# Fitting a minibinder to a hydrophobic patch with a charged rim

Exposed leucines and phenylalanines ringed by charged side chains pose an awkward problem: a binder has to cover the greasy surface while accommodating the polar groups around it. That was the site on this target, an HTH cro/C1-type domain-containing protein from Actinomycetes. All structures and outcomes here were computed predictions, with nothing measured in a lab.

Target sequence: MQNNHINRRKAFGARLRALRTTAGLTQERLAERAGFDRSFYVEVEHGKHSLLLDRVFDLADALDVDIVELFSSPEHN

Starting binder, 86 residues: SKAEAEQTLQNFRTFAKDEVEDVKERIKKGLPPDPDKPLPPGEDPEAVLEQQIKDAKAIDAILAKKLLKRLKEEEAAQKKAAKENS

Backbone model:
């Protein structure tokens, strides 16, 4: 039985994609900056792989955003 | 806003719970606990789980502190704007 873990990973991946495209970075460029294998990063962005939480810092640094932004809702008020 | 800050913390906590459980399940199945790379020779897979839990707690504290700071800055900016208008 598929469970909600897949949907939550897709939500995180969608947030990564939004931040990456806003920064004007390709998946390859962001993976390189963050020290990720490119194929693995692509799967994380698509919600297909789990991620060690330590790597969240690498992603925030590579995107040049505050770590808060990785978990913020895309809606702004 | 406070509602946005609470949602951000909840988003992280839900995400972190899933990722901690993933490491537990990988260890149970005899899989490398790090999905990105193989376990280095001689490293204890339980140490990866312990670090994952520590990282979840550390990031939660960091997020809570940063979000509280943003809320205080928003409050101060609103008070400054109101004072300049009165």
């Amino acid at each position: 039985m598929q469970n909600n873990h897949i949907n939550r990973r897709k939500a995180f991946g969608a947030r990564l994609r939004a931040l990456r495209t806003t920064a004007g970075l390709t998946q390859e460029r962001l993976a390189e900056r963050a020290g990720f294998d490119r194929s693995f990063y692509v799967e994380v962005e698509h919600g297909k792989h789990s991620l060690l939480l330590d790597r969240v810092f690498d992603l925030a640094d590579a995107l040049d955003v505050d770590i808060v932004e990785l978990f913020s809702s895309p809606e702004h008020n | 806003s406070k509602a946005e800050a609470e949602q951000t913390l909840q988003n992280f906590r839900t995400f972190a719970k899933d990722e901690v459980e993933d490491v537990k399940e990988r260890i149970k199945k005899g899989l490398p606990p790090d999905p990105d790379k193989p376990l280095p020779p001689g490293e204890d897979p339980e140490a990866v789980l312990e670090q994952q839990i520590k990282d979840a707690k550390a990031i939660d504290a960091i997020l809570a502190k940063k979000l509280l700071k943003r809320l205080k800055e928003e409050e101060a900016a609103q008070k400054k704007a109101a004072k300049e208008n009165s």

The binder's first helix laid Phe12 and Phe15 against target Phe71, its loop reached target Phe40 and Leu52, and its second helix crossed target Leu53, Phe57 and Val68. Each trial mutated the incumbent, meaning the best binder so far, and was compared with it.

## The charged rim

Trial 1, D18S, scored about level with the starting design and was not kept. Binder Asp18, on the first helix, had touched target His5 and formed a salt bridge with target Arg8. Serine retained only the histidine contact, while binder Asn11 picked up a hydrogen bond to that arginine, which may have offset the loss.

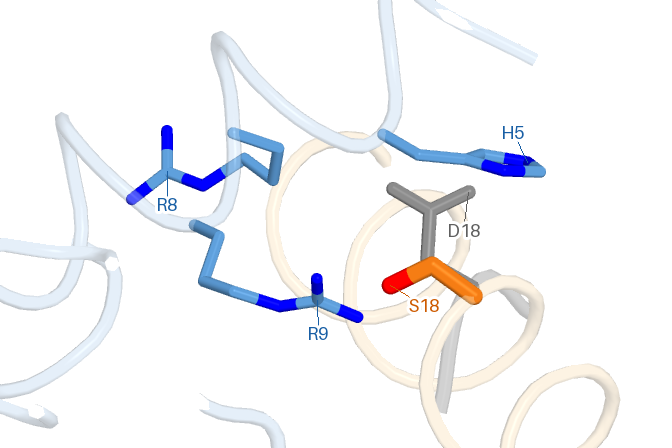
D18S beside target His5, Arg8 and Arg9, with the old side chain gray, the new one orange and target residues blue. These views use one predicted model apiece and draw its polar contacts as dashes; the discussion ignores those that don't recur across predictions.

K66R, in trial 2, also made no real difference and was set aside. On the binder's second helix, arginine preserved the lysine's salt bridge to target Asp66 and its contact with target Val68, but no longer touched target Ile67. Either positive side chain apparently served.

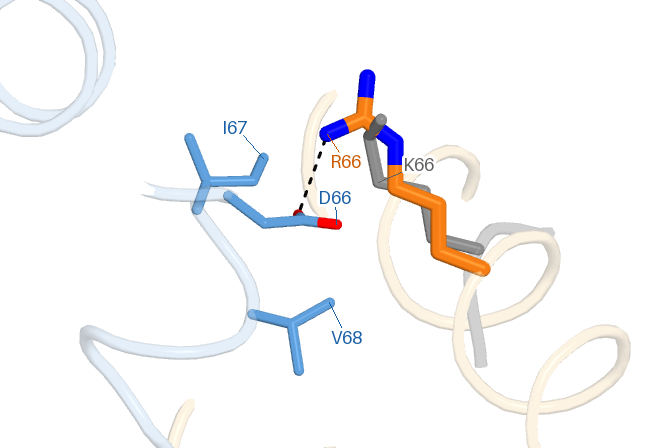
K66R with target Asp66, Ile67 and Val68.

## The face of the first helix

In trial 3, E19S scored above the starting design and became the incumbent. Binder Glu19 had formed a salt bridge with target Arg9, rested against target Ser50 and Leu53, and hydrogen-bonded to the backbone of target Leu51. Serine kept only the backbone bond and the Leu53 contact.

Nearby, binder Asn11 and Phe15 gained contact with target Arg8, the asparagine through a hydrogen bond, while binder Asp18 lost its bridge to that arginine. A plausible reading is that the shorter side chain let the helix settle more comfortably, which was worth more than the glutamate's ion pair.

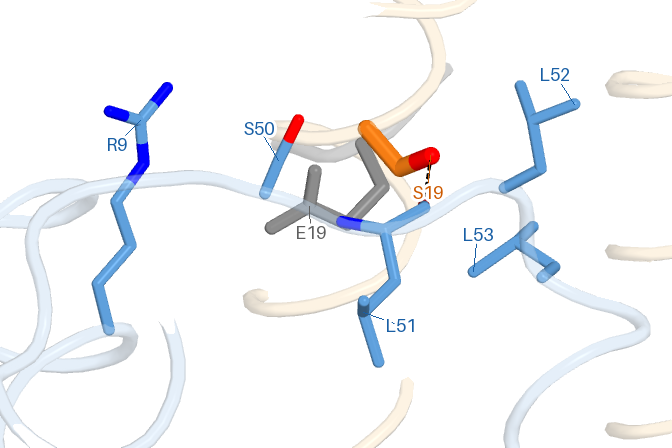
E19S with target Arg9 and the stretch from Ser50 to Leu53.

Trial 4 combined T8Y+D18Q, scored below the incumbent and was dropped. Tyrosine at binder position 8 kept the threonine's contact with target Phe71 and added target Ser72. Binder Asp18 had by now paired with target Arg9, and neutral glutamine stayed close to it without the salt bridge. The lost charge or the bulky ring could have been responsible, as neither mutation was tried alone.

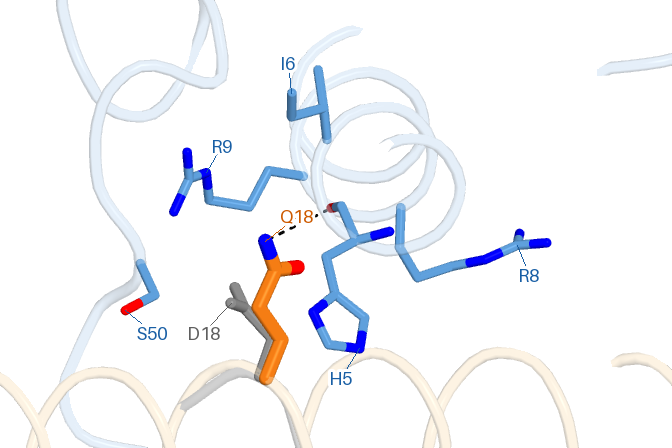
D18Q near target His5, Arg8, Arg9 and Ser50.

With T8I, trial 5 came out about even, so threonine stayed. Isoleucine extended the contact from target Phe71 to target Val68 and Ser72, but covering more surface at this end of the helix brought no evident benefit.

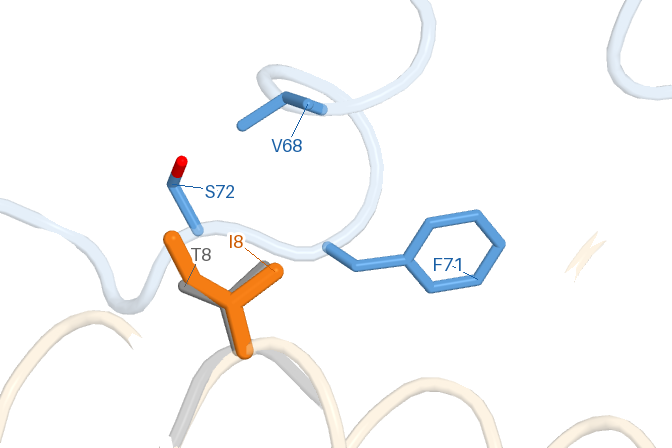
T8I alongside target Val68, Phe71 and Ser72.

Trial 6, F12P, scored far below the incumbent. Binder Phe12 had leaned on target Phe71, but the proline variant could not be placed reliably on the target, leaving no new contacts to interpret. Proline removes both the aromatic ring and a backbone NH used in helical hydrogen bonding, so it probably disturbed the helix as well as the local fit. Phenylalanine was retained.

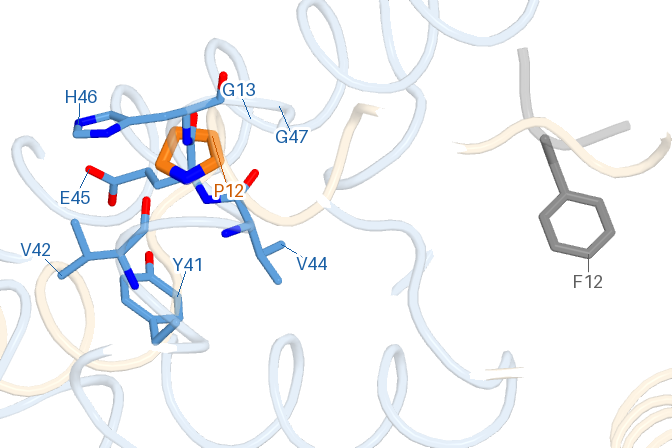
The F12P variant overlaid on the earlier design's pose, with target residues including Tyr41, Val44 and His46.

## Around the target's Ser50 to Leu53 stretch

D34S+Q52N, in trial 7, scored above the incumbent, and both mutations were carried forward with E19S. In the binder's loop, Ser34 touched target Leu52 just as aspartate had. On the second helix, binder Asn52 preserved the glutamine's contact with target Leu52 and its hydrogen bond to the backbone of target Leu53, and now also nestled against Leu53.

A shorter amide may have made the same bond with a closer fit, and removing a charge beside a leucine may also have helped. The trial could not separate the two effects.

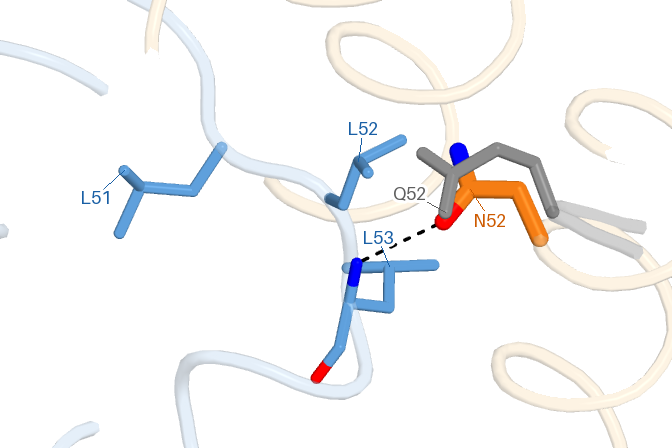
Q52N beside target Leu51, Leu52 and Leu53.

In trial 8, S19E+S34A scored below the new incumbent and was discarded. Binder Glu19 recovered its salt bridge to target Arg9, while binder Asn11 and Phe15 lost hold of target Arg8. Alanine at binder position 34 touched target Leu52 as serine had. The rearrangement largely reversed that of trial 3, which pointed toward the glutamate without clearing the alanine.

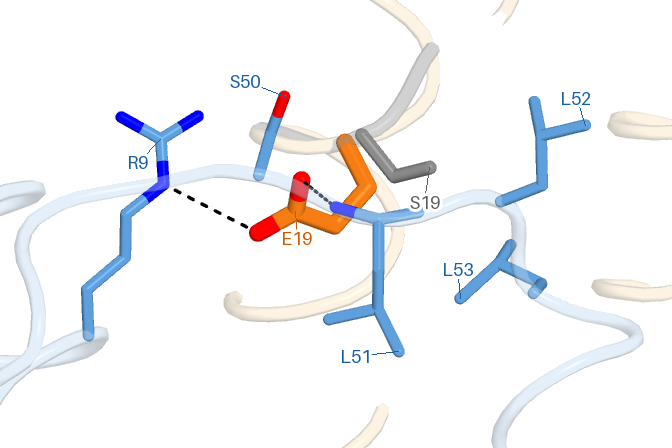
S19E with target Arg9, Ser50, Leu51, Leu52 and Leu53.

Trial 9, S19A+A81T, roughly tied with the incumbent, which stayed in place. Binder Ala19 still touched target Leu53 but had no hydroxyl to bond with the backbone of target Leu51. Position 81, far along the binder's second helix, made no lasting target contact with either side chain. Unless the mutations offset each other, serine's advantage over glutamate probably owed more to its small size than to its hydrogen bond.

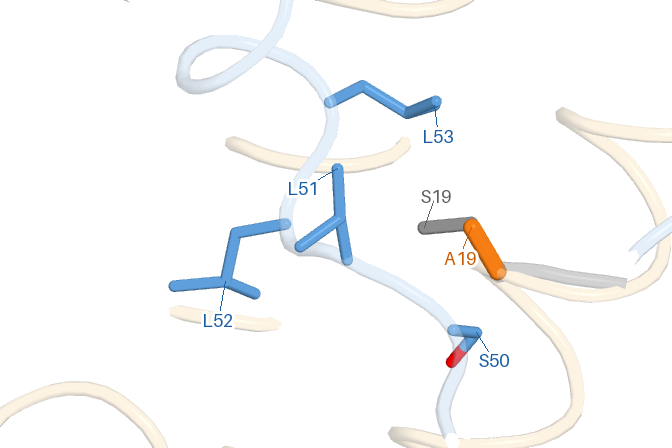
S19A next to target residues Ser50 through Leu53.

The pair S19E+N52Q scored far below the incumbent in trial 10 and was not kept. Once again binder Glu19 bridged to target Arg9, and binder Asn11 and Phe15 parted from target Arg8. Binder Gln52 hydrogen-bonded to the backbone of target Leu51 as well as Leu53, so added polar contacts were no guide to the outcome. The steeper fall than in trial 8 suggested a preference for asparagine at position 52, although the two variants also differed at position 34.

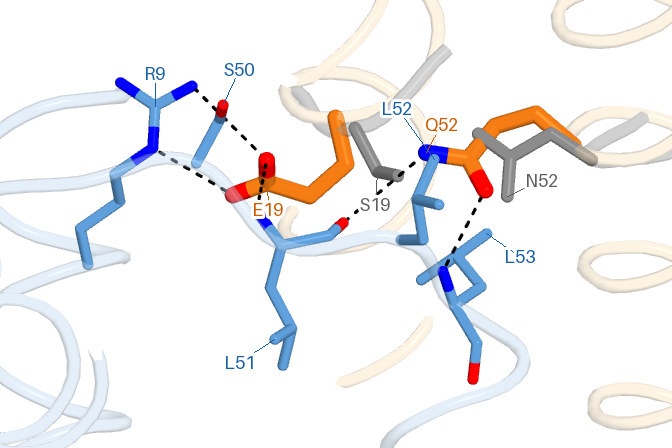
S19E+N52Q with target Arg9 and residues Ser50 through Leu53.

## The edge at target Asp66

Trial 11, K66S, scored on a par with the incumbent and was not adopted. Serine gave up the lysine's salt bridge and only grazed target Asp66 and Val68, while binder Asp55 and Ile59 gained contacts with target Leu53 and Val56, respectively. With lysine, arginine and serine all faring alike, this ion pair seemed dispensable, as is common where water competes for the charges.

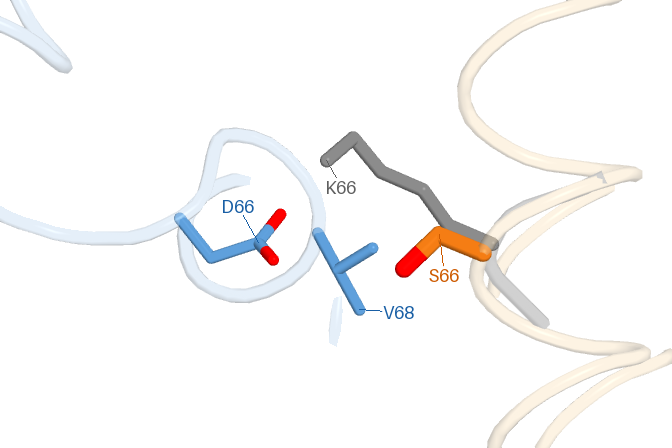
K66S near target Asp66 and Val68.

## Between target Leu53, Arg8 and Phe71

S19W scored below the incumbent in trial 12, so serine remained. Tryptophan spread across target Phe12, Ser50, Leu51, Leu53 and Val56, but lacked the serine's hydrogen bond to the backbone. Binder Asn11 also lost target Arg8, as it had with glutamate at position 19. Serine and alanine both allowed that contact, suggesting that a large side chain here, whether charged or aromatic, changed how the helix sat.

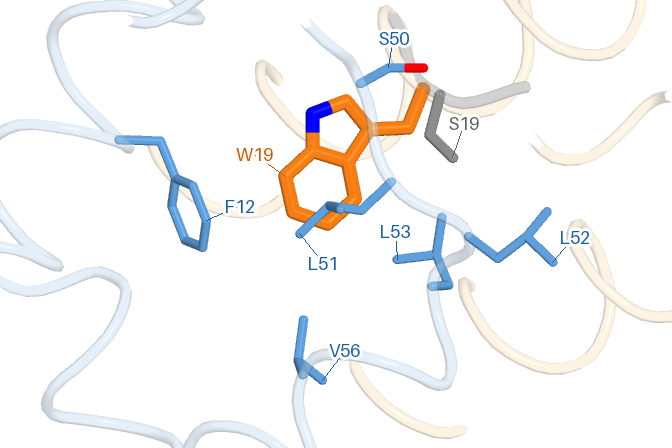
S19W among target Phe12, Ser50, Leu51, Leu53 and Val56.

Trial 13 introduced N11Y+S34W, which scored far below the incumbent and was dropped. Binder Asn11 had hydrogen-bonded to target Arg8, Ser73 and the backbone of Phe71. Tyrosine exchanged that network for a bond to the backbone of target Phe12, and lay against target Ala11, Phe12 and Phe71. In the loop, binder Trp34 reached only target Leu52, like the much smaller serine. This trial alone could not apportion the loss.

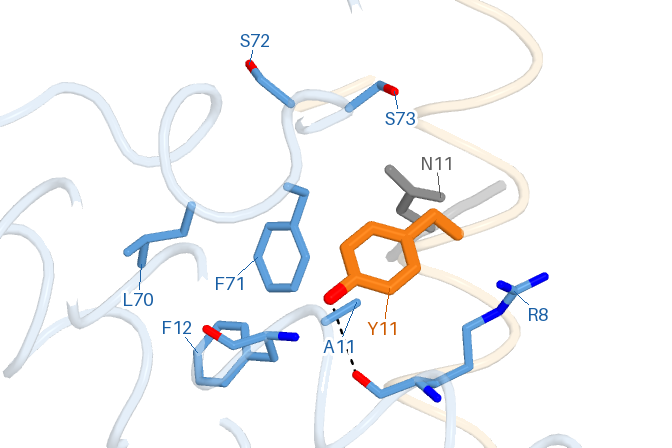
N11Y with target Arg8, Ala11, Phe12, Phe71 and Ser73.

For Q7N+N11Y, trial 14, the result was below the incumbent, and neither mutation was kept. Binder Gln7, early in the first helix, had only brushed target Ser73, and asparagine there found no consistent partner. Binder Tyr11 again bonded to the backbone of target Phe12 and touched target Phe71, at the expense of the original hydrogen bonds.

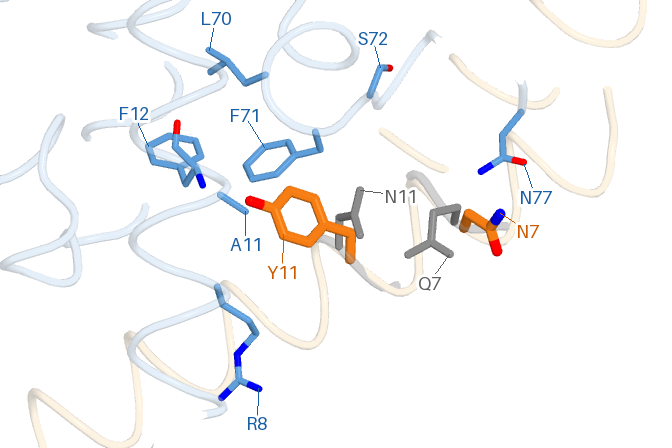
Q7N+N11Y near target Arg8, Phe12, Phe71, Ser72 and Asn77.

N11Y alone, in trial 15, scored below the incumbent and was rejected. Tyrosine touched target Arg8, Ala11 and Phe71 and bonded to the backbone of target Phe12, but the asparagine's network was gone. As in both paired trials, binder Phe15 also lost target Arg8.

The tyrosine was therefore enough to cause a loss, probably because a compact amide can donate and accept hydrogen bonds in a geometry that a long phenol cannot copy. The larger drop in trial 13 implied a further cost from S34W in that combination, which its contacts did not explain.

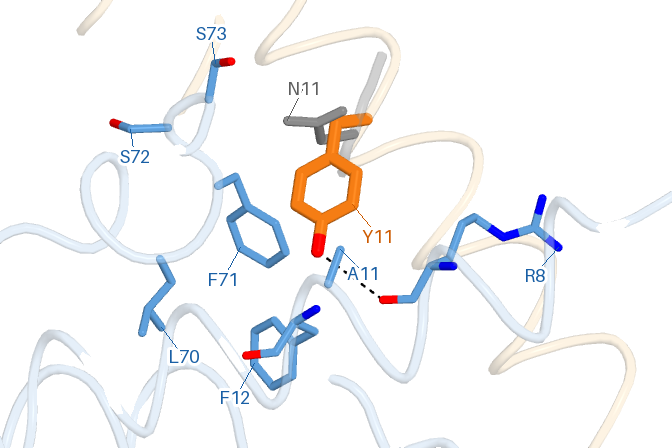
N11Y beside target Arg8, Ala11, Phe12 and residues Leu70 through Ser73.

## The second helix over target Ile67 and Val68

Trial 16, L63E, scored about the same as the incumbent, and leucine stayed. Binder Leu63 had covered target Ile67 and Val68, whereas glutamate met only the valine. The position may have been exposed enough for glutamate's methylenes to make that contact while its charge faced water.

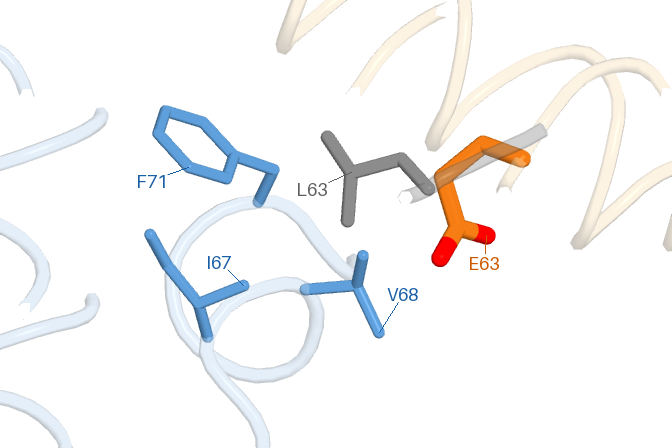
L63E with target Ile67, Val68 and Phe71.

## The interface as a whole

The best design overall came from trial 7 and carried E19S+D34S+Q52N. It scored far above the starting design, and its interface was predicted with confidence.

Final sequence: SKAEAEQTLQNFRTFAKDSVEDVKERIKKGLPPSPDKPLPPGEDPEAVLEQNIKDAKAIDAILAKKLLKRLKEEEAAQKKAAKENS

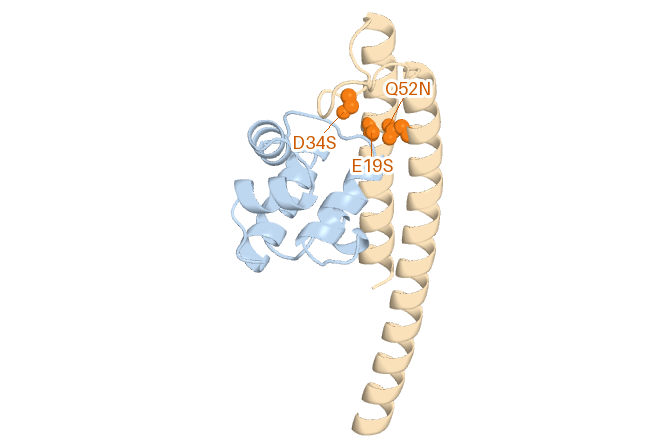
The whole final complex, with the target pale blue, the binder pale orange and the side chains of E19S+D34S+Q52N as orange spheres.

The predictions favored a binder with a hydrophobic center: its Phe12 and Phe15 against target Phe71, its Phe15, Ala16 and Ile59 around target Leu53, and its Ile59 and Ile62 on target Phe57. That picture rested mostly on modelled contacts, since only Phe12 was mutated, and only to proline.

Around this center they favored compact side chains on the binder. Position 11 suited asparagine, linking target Arg8, Ser73 and the Phe71 backbone, and position 19 suited serine or apparently alanine. Asparagine at 52, bonded to the backbone of target Leu53, was favored together with serine at 34. Binder positions 63 and 66 tolerated the substitutions tried, as did 8 and 18 when mutated singly.

The changes to avoid, by these predictions, were proline at binder position 12, glutamate or tryptophan at 19, tyrosine at 11 and possibly tryptophan at 34. An added salt bridge or a broader contact was a poor trade whenever it came at the expense of binder Asn11's hydrogen bonds.